User: The target is a MazF family toxin from Limosilactobacillus.

Target sequence: MSKEYYCQGDVLYFDFGALEGNEIGGIRPAVVLSTNAYNKHTQSLIVLPVTTRGTNFNCYVPLYGYKNVHGRVNTAQIYSFSTDRARSLPIDHLTFEDFRRIRLKTMENIL

Starting nanobody, numbered sequentially along the chain: EVQLVESGGGVVQPGGSLRLSCVASRILSDNDILAWYRQTPGNQRDWLATIAHGGFTLYADSVKGRFTVSRDNAKNTVYLQMNSLRPEDTALYYCRDDDDNYWGQGTLVTVSS

Here is the predicted structure of the unmutated complex.
């Protein structure tokens, strides 16, 4: 599966790879956090995984009302990966409000 | 906590078909994301197929068009229908809930003439 670039706020199935220990991995939805310019020029995405399980942590942001994606965005697990790990075309695109909330939560984990 | 038990493996000739089953210890729902993997000796597990919310399915290029993943929530079971099998499909096959860190025993598929 290939696409010249992906847009910020896109949600797609992404291969987070083989796991050791308690790492979140495998094939799951991912939110594209990185900008359109970054995505296009680097052939890489900065992504956050979506999970349907786990404990409700302060860093999780739930997603409601989307056609295809269900779950919570884990804003504490930031990955920079090649677009070669994408396993689908975008299945949803986040609303401005949801993306803003996710971006702010992600920044709170770093600042 | 979810336990998934794979079954249905066996010996089959090239070009043949097998249907693998994956039975969960809990009730499955349309919100569960379940995947099939396979592993040959000395290698990492390779992702093959995923079935997700609403019956959305994804396949690795190596099996696309030959393998079909499906789910029967009434039977708490996920299936992998494998057609046009080749010797390189010989492996230990695993079913997994990618949100869990559990790997079962797997079910062995051998494709040989």
């Amino acid at each position: 599966m290939s696409k010249e670039y992906y847009c910020q706020g896109d949600v797609l199935y992404f291969d987070f790879g083989a796991l050791e220990g308690n790492e979140i991995g495998g094939i799951r939805p991912a939110v594209v956090l990185s900008t359109n310019a970054y995505n296009k020029h680097t052939q890489s995405l900065i992504v956050l995984p979506v999970t349907t399980r786990g404990t409700n942590f302060n860093c999780y942001v739930p997603l409601y009302g989307y056609k295809n994606v269900h779950g919570r965005v884990n804003t504490a697990q930031i990955y920079s990966f090649s677009t070669d790990r994408a396993r689908s075309l975008p299945i949803d695109h986040l609303t401005f409000e949801d993306f803003r909330r996710i971006r702010l939560k992600t920044m709170e984990n770093i600042l | 906590e979810v336990q998934l038990v794979e079954s249905g493996g066996g010996v089959v000739q090239p070009g043949g078909s097998l249907r693998l089953s994956c039975v969960a210890s809990r009730i499955l729902s349309d919100n569960d994301i379940l995947a099939w993997y396979r592993q040959t000796p000395g290698n990492q597990r390779d992702w093959l197929a995923t079935i997700a919310h609403g019956g959305f399915t994804l396949y690795a290029d190596s099996v696309k068009g030959r393998f079909t993943v499906s789910r029967d929530n009434a039977k708490n079971t996920v299936y992998l229908q494998m057609n046009s099998l080749r010797p390189e499909d010989t492996a230990l096959y695993y079913c997994r809930d990618d949100d869990d860190n559990y790997w079962g025993q797997g079910t062995l598929v051998t494709v040989s003439s």

All structures and outcomes here are computed predictions, and none has been confirmed by experiment.

The first round tries I33S in CDR1, where the isoleucine rests on the target's P29. Is binding gained or reduced?

Model: Neither; predicted binding is about unchanged. Serine makes no steady contact, so that packing seems dispensable. The starting design remains the template, the best design so far.

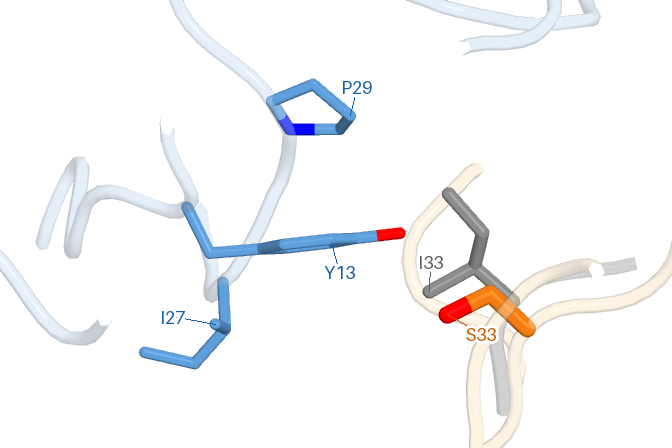
I33S near the target's Y13, I27 and P29, with the old side chain gray, the new one orange and target residues blue. Here and below, any dashes link polar atoms that lie close in one sampled model; the text follows the consensus of the predictions, so the two can differ.

User: D32 in CDR1 forms a salt bridge with the target's R53. How does D32E compare with the template?

Model: It is predicted to bind comparably and is not kept. Glutamate preserves the charge, but the pose is too uncertain to say whether the bridge survives.

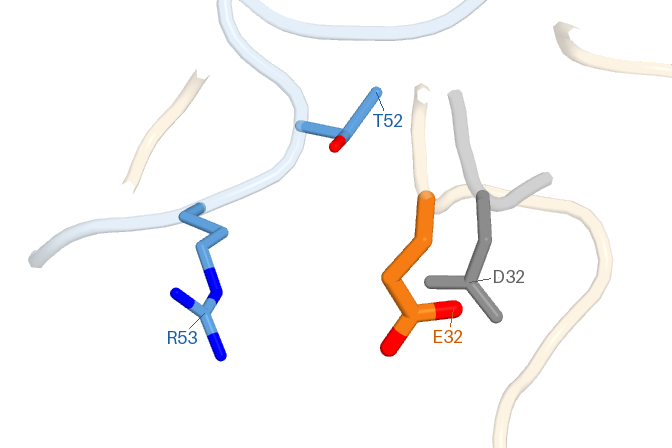
D32E beside the target's T52 and R53.

User: Next come A52I and H53S in CDR2, with D98N in CDR3. A52 touches the target's Y13, H53 touches N68, and D98 hydrogen-bonds with I27 and R28. Does binding go down?

Model: Yes, in the prediction, so the template stands. No reliable pose emerges, and the blame cannot be divided among the mutations.

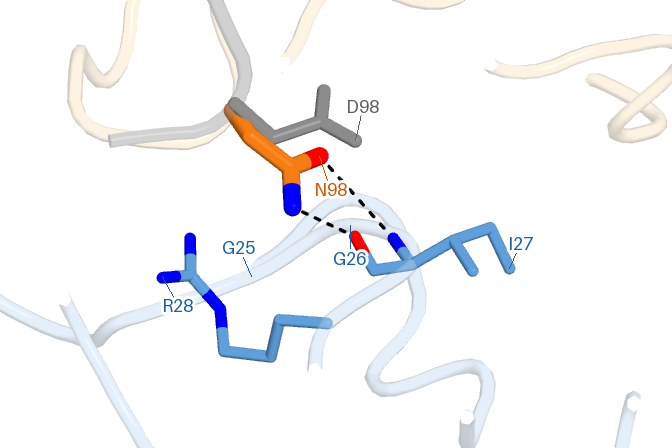
D98N with the target's G25, G26, I27 and R28.

User: Do H53F, L58K and D97Y give better affinity? H53 meets the target's N68, L58 lies against Y13 and S88, and D97 pairs with R53.

Model: No, predicted affinity is poorer, and they are dropped. The new contacts are unclear, though removing an acid near the target's R53 or putting a charge against Y13 could cost something.

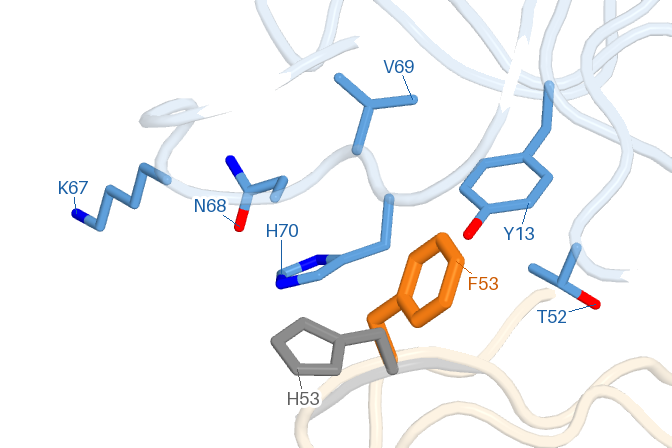
H53F, laid onto the template's pose, near the target's Y13, N68 and H70.

User: Are A52M, H53Y and N101Q likely to reinforce the interaction? A52 and H53 touch the target's Y13 and N68, while N101 in CDR3 grazes G21 to E23.

Model: No, they likely undermine it and are set aside. The larger CDR2 side chains may crowd the interface, but there is no dependable pose to check.

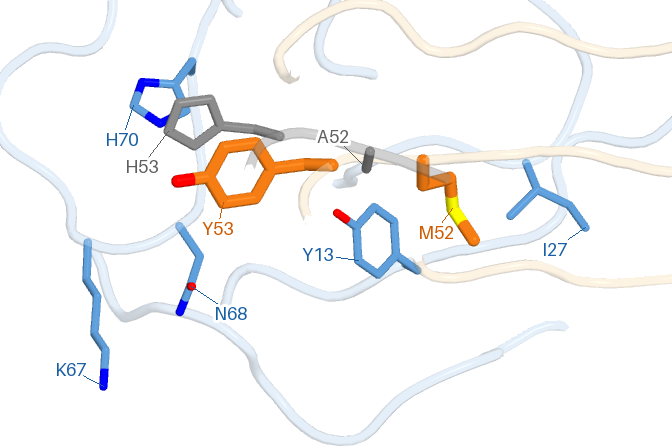
H53Y and A52M near the target's Y13, N68 and H70.

User: If L58Y, at the CDR2 leucine against the target's Y13 and S88, were the only difference, would binding remain the same?

Model: No, it is predicted to decrease, so leucine stays. Tyrosine cannot be placed with confidence; its rigid ring may fit poorly here.

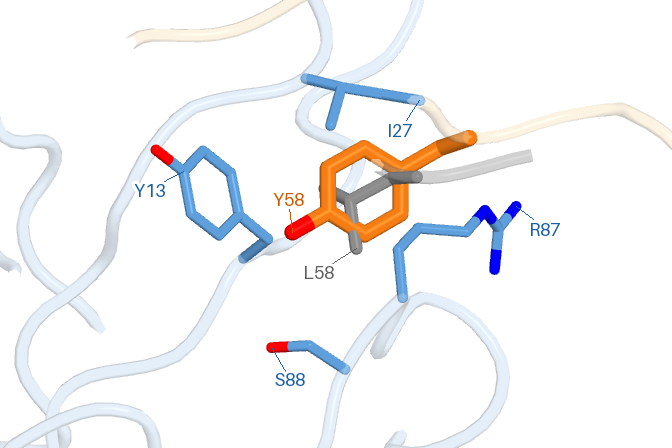
L58Y beside the target's Y13, I27, R87 and S88.

User: Is binding gained or reduced with H53Q, replacing the histidine on the target's N68?

Model: Gained, by prediction, and this becomes the template. Q53 lies against the target's H70 and hydrogen-bonds to its backbone, while its own backbone bonds to Y13. The binder's I33 also picks up Y13. A flexible amide plausibly reaches a backbone partner that the histidine ring misses.

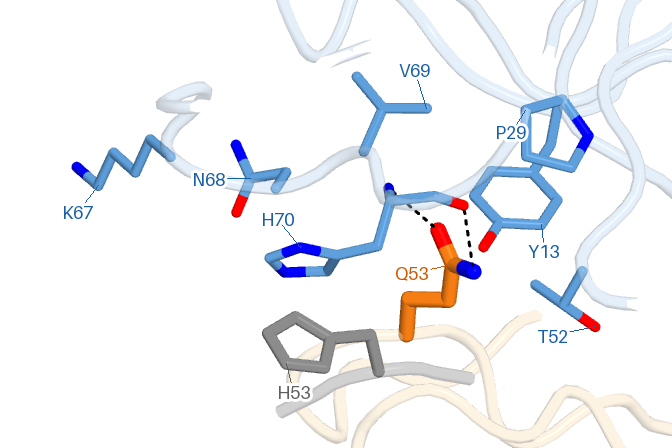
H53Q among the target's Y13, N68, V69 and H70.

User: How does F56L with L58Y and D97I compare? F56 in CDR2 covers the target's Y13 and I91, L58 touches Y13, and D97 bridges to R53.

Model: It is predicted to bind far worse and is discarded. L58Y is already unfavorable alone, but without a trustworthy pose the other mutations' share is unknown.

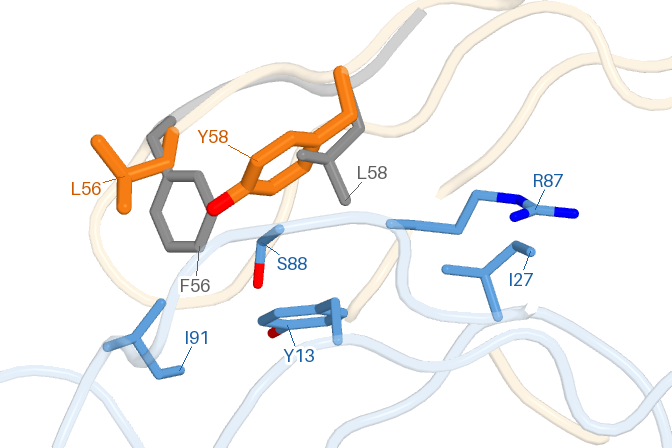
L58Y and F56L, laid onto the template's pose, near the target's Y13, R87 and I91.

User: N31 in CDR1 leans on the target's H70. After N31L, does binding go down?

Model: Yes, predicted binding falls sharply, so N31 stays. The pose is unresolved. Leucine is similar in size but cannot hydrogen-bond, suggesting that this spot favors a polar group.

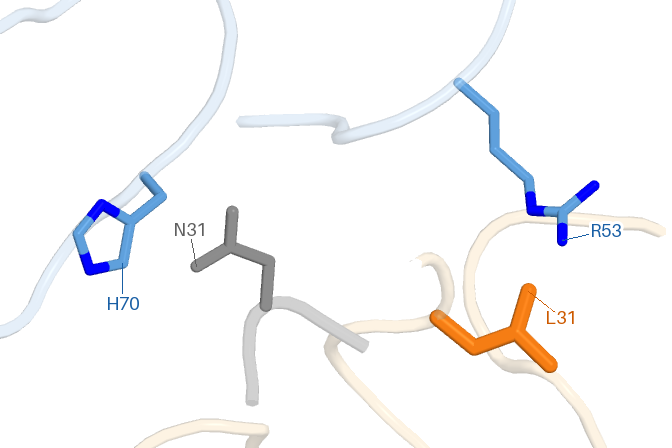
N31L, laid onto the template's pose, near the target's R53 and H70.

User: Q53 bonds with the target's Y13 and H70. Does Q53S give better affinity?

Model: No, expected affinity is poorer, and glutamine stays. Serine is probably too short to reach the H70 backbone, although no firm pose confirms that.

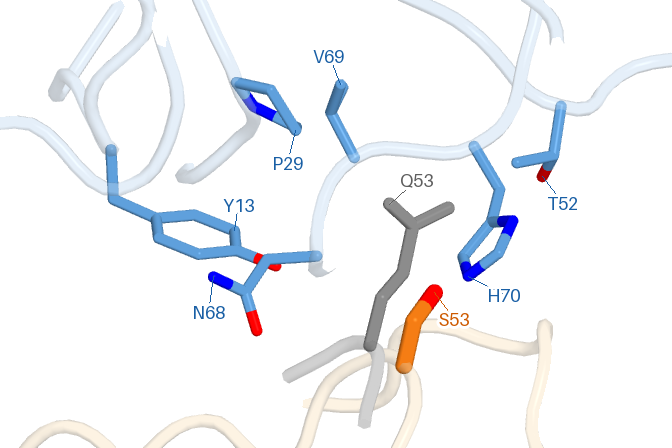
Q53S near the target's Y13, N68 and H70.

User: Are R26W, I33S and D100Q likely to reinforce the interaction? R26 in CDR1 sits near the target's like-charged R53, I33 touches Y13 and P29, and D100 in CDR3 bridges to R53.

Model: No, they likely leave it as is, and the template stands. W26 and Q100 rest against the target's R53, S33 loses its contacts, and the binder's F56 gains N68. Relief of repulsion may offset the lost salt bridge.

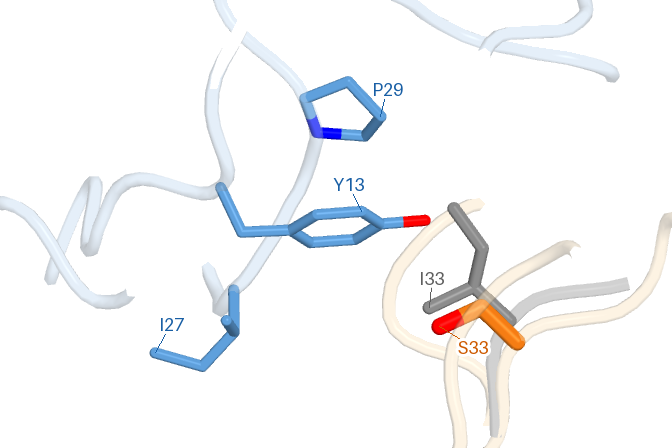
I33S near the target's Y13, I27 and P29.

User: N101 now has no steady contact. With N101G alone, would binding remain the same?

Model: Yes, predicted binding stays about level. Glycine makes no lasting contact either, and the mutation is not adopted.

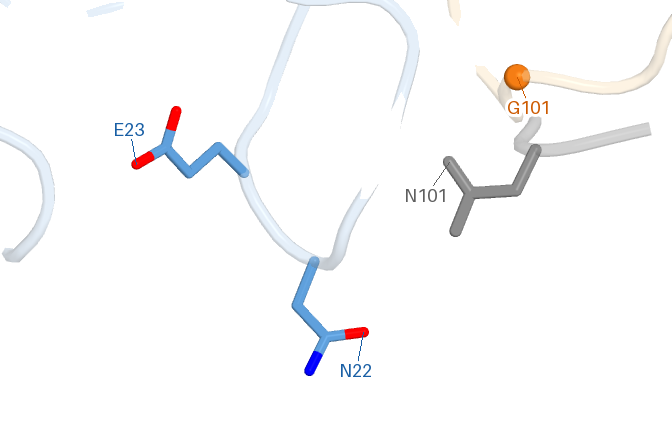
N101G near the target's N22 and E23.

User: Is binding gained or reduced with G54R, D98N and D100E? G54 in CDR2 has no steady partner, D98 engages the target's G26, I27 and R28, and D100 pairs with R53.

Model: Gained, in the prediction, and all three enter the template. R54 reaches the target's N68, N98 keeps the hydrogen bonds but loses G26, and E100 retains the salt bridge. The binder's I33 leaves Y13. The added reach at position 54 may help, but no mutation is isolated.

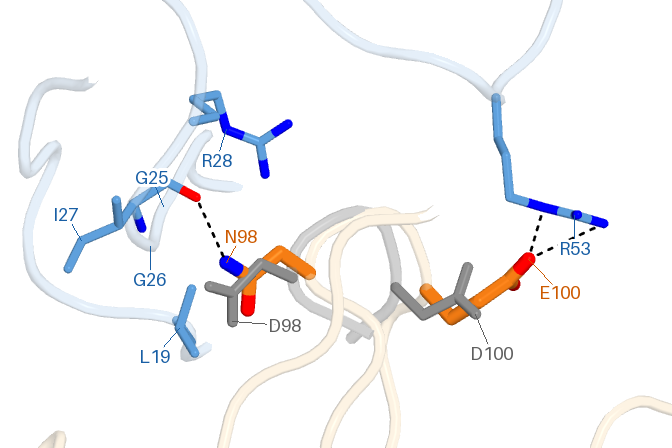
D98N and D100E with the target's G26, I27, R28 and R53.

User: How does T50Y with L58E and D97Y compare? T50 in CDR2 brushes the target's I27, L58 sits on Y13 and R87, and D97 now only skims R53.

Model: It is predicted to bind worse and is dropped. Y50 lies against the target's Y13, I27 and R87 and bonds to the R87 backbone, but E58 and Y97 make only glancing contact. The binder's D99 loses a bond to T51, and both D99 and E100 lose packing on R53. The new contacts may come at the expense of CDR3's seating.

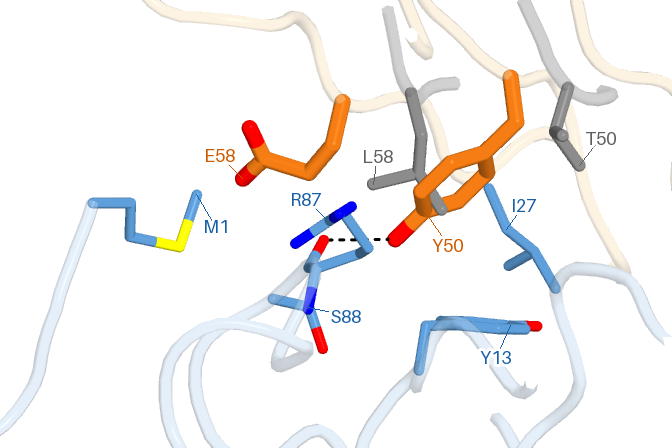
T50Y and L58E near the target's Y13, I27, R87 and S88.

User: After F56I, N98D and N101G, does binding go down? F56 touches the target's Y13 and I91, N98 bonds with I27 and R28, and N101 grazes N22.

Model: No, predicted binding goes up, making this the template. I56 shifts to the target's N68, the restored D98 regains G26, and G101 has no steady partner. The binder's D99 adds a backbone bond to R28 and packing on T52. CDR3 may settle better, though N101G alone was neutral earlier and the credit cannot be assigned.

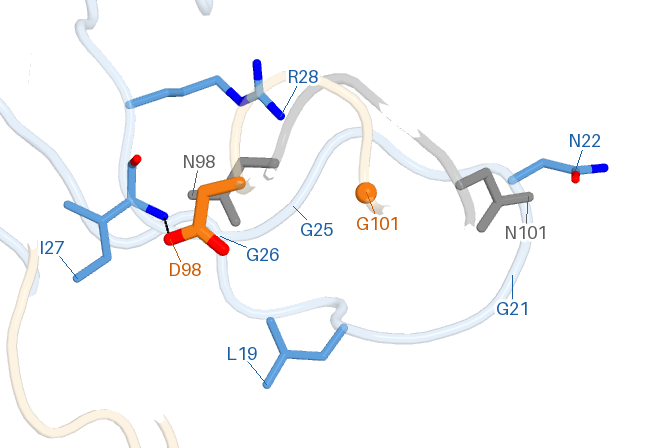
N98D and N101G near the target's N22, G26, I27 and R28.

User: Do N31D, I56R and L58M give better affinity? N31 hydrogen-bonds to the target's H70, I56 touches N68, and L58 meets Y13 and R87.

Model: No, predicted affinity is far poorer, and none is kept. D31 loses the hydrogen bond, R56 moves to the target's Y13, and M58 keeps leucine's partners. The binder's I33, R54 and D99 also lose packing. Loosening the hold on N68 and H70 may unsettle the wider interface.

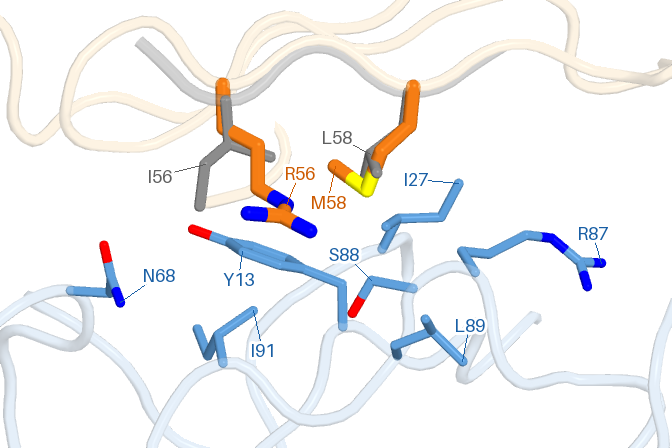
L58M and I56R near the target's Y13, N68 and R87.

User: Is Q53T, at the glutamine bonded to the target's Y13 and H70, likely to reinforce the interaction?

Model: No, it likely undermines it severely, so Q53 stays. Threonine bonds to the target's Y13 and N68 backbone but loses H70, while the binder's I33 comes off R28 and P29. As with serine, a short polar side chain seems unable to match glutamine's reach.

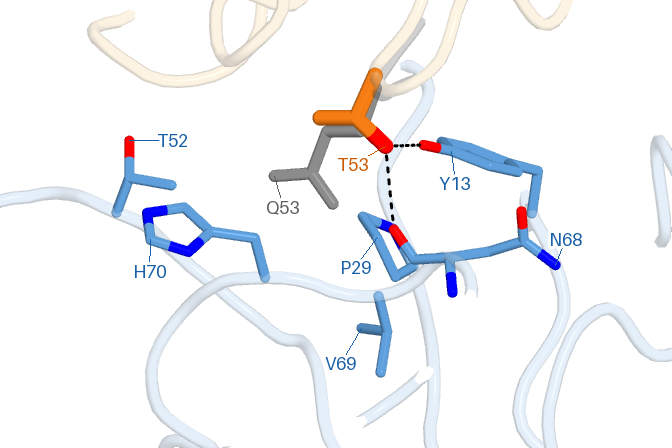
Q53T among the target's Y13, P29, N68 and H70.

User: R54 rests on the target's N68 and bonds to the K67 backbone. With R54K alone, would binding remain the same?

Model: Yes, about the same by prediction, and the template stands. Lysine keeps the N68 contact without the hydrogen bond, so that bond appears to matter little.

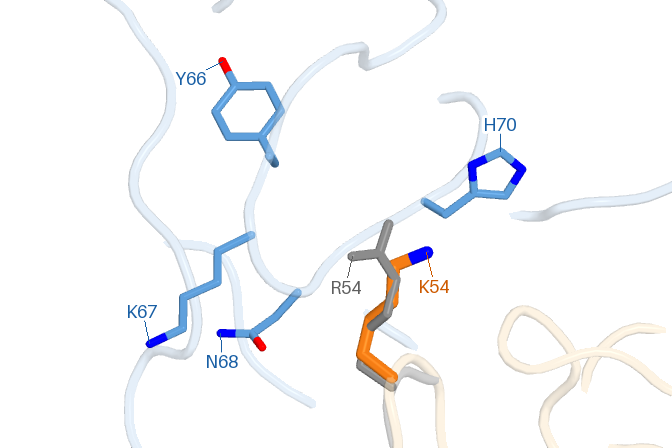
R54K beside the target's Y66, K67, N68 and H70.

User: Is binding gained or reduced with R26P, N31R and R54Y? R26 is near the target's R53, N31 bonds to H70, and R54 engages K67 and N68.

Model: Neither; predicted binding is about unchanged, and they are not adopted. P26 has no steady contact, R31 preserves the bond to the target's H70, and Y54 spreads over N68, V69 and H70. Keeping those partners may matter more than the exact side chains.

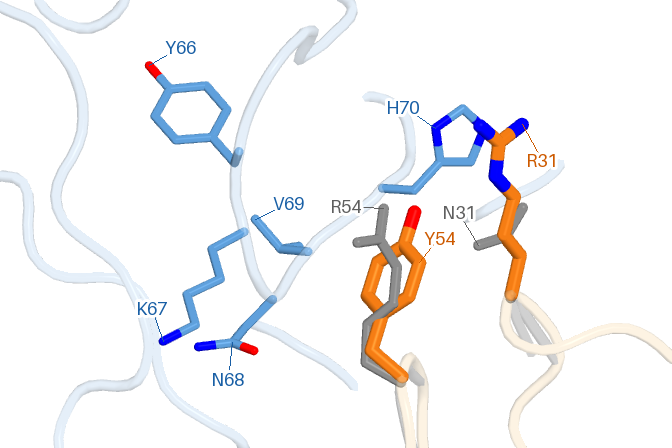
R54Y and N31R near the target's K67, N68, V69 and H70.

User: Which design comes out best overall?

Model: The template carrying H53Q, G54R, F56I, D100E and N101G. It is predicted to bind far better than the start, with moderate confidence in its interface.

Final sequence: EVQLVESGGGVVQPGGSLRLSCVASRILSDNDILAWYRQTPGNQRDWLATIAQRGITLYADSVKGRFTVSRDNAKNTVYLQMNSLRPEDTALYYCRDDDEGYWGQGTLVTVSS

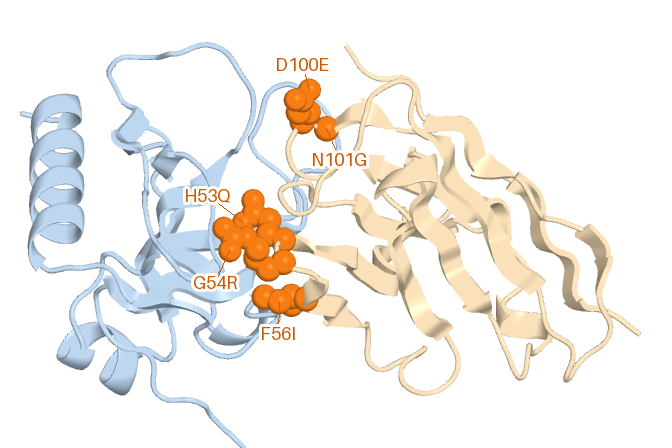
The final complex, with the target pale blue, the binder pale orange and side chains that differ from the start as orange spheres.

User: What does this target want from a binder?

Model: The predictions favor a polar grip on the target's H70, with glutamine at binder position 53 and a hydrogen-bonding residue such as asparagine at 31. Next door, the target's N68 accepts packing from I56 and from arginine, lysine or tyrosine at 54.

They also favor an acidic CDR3. D98 bonds along the target's I27 and R28, D99 engages R28, T51 and T52, and E100 joins CDR1's D32 in pairing with R53. D99 is never varied, so its importance is inferred from contacts alone. The same holds for the binder's W47 on I27 and R87, and Y37, R96 and W103 on L19.

Against the target's Y13, the favored design keeps a small A52 and an aliphatic L58, while binder positions 26, 33 and 101 look tolerant. The clearest things to avoid are serine or threonine at 53, leucine at 31 and tyrosine at 58. Enlarging A52 or replacing D97 also fares poorly in the predictions, but only in combination with other mutations.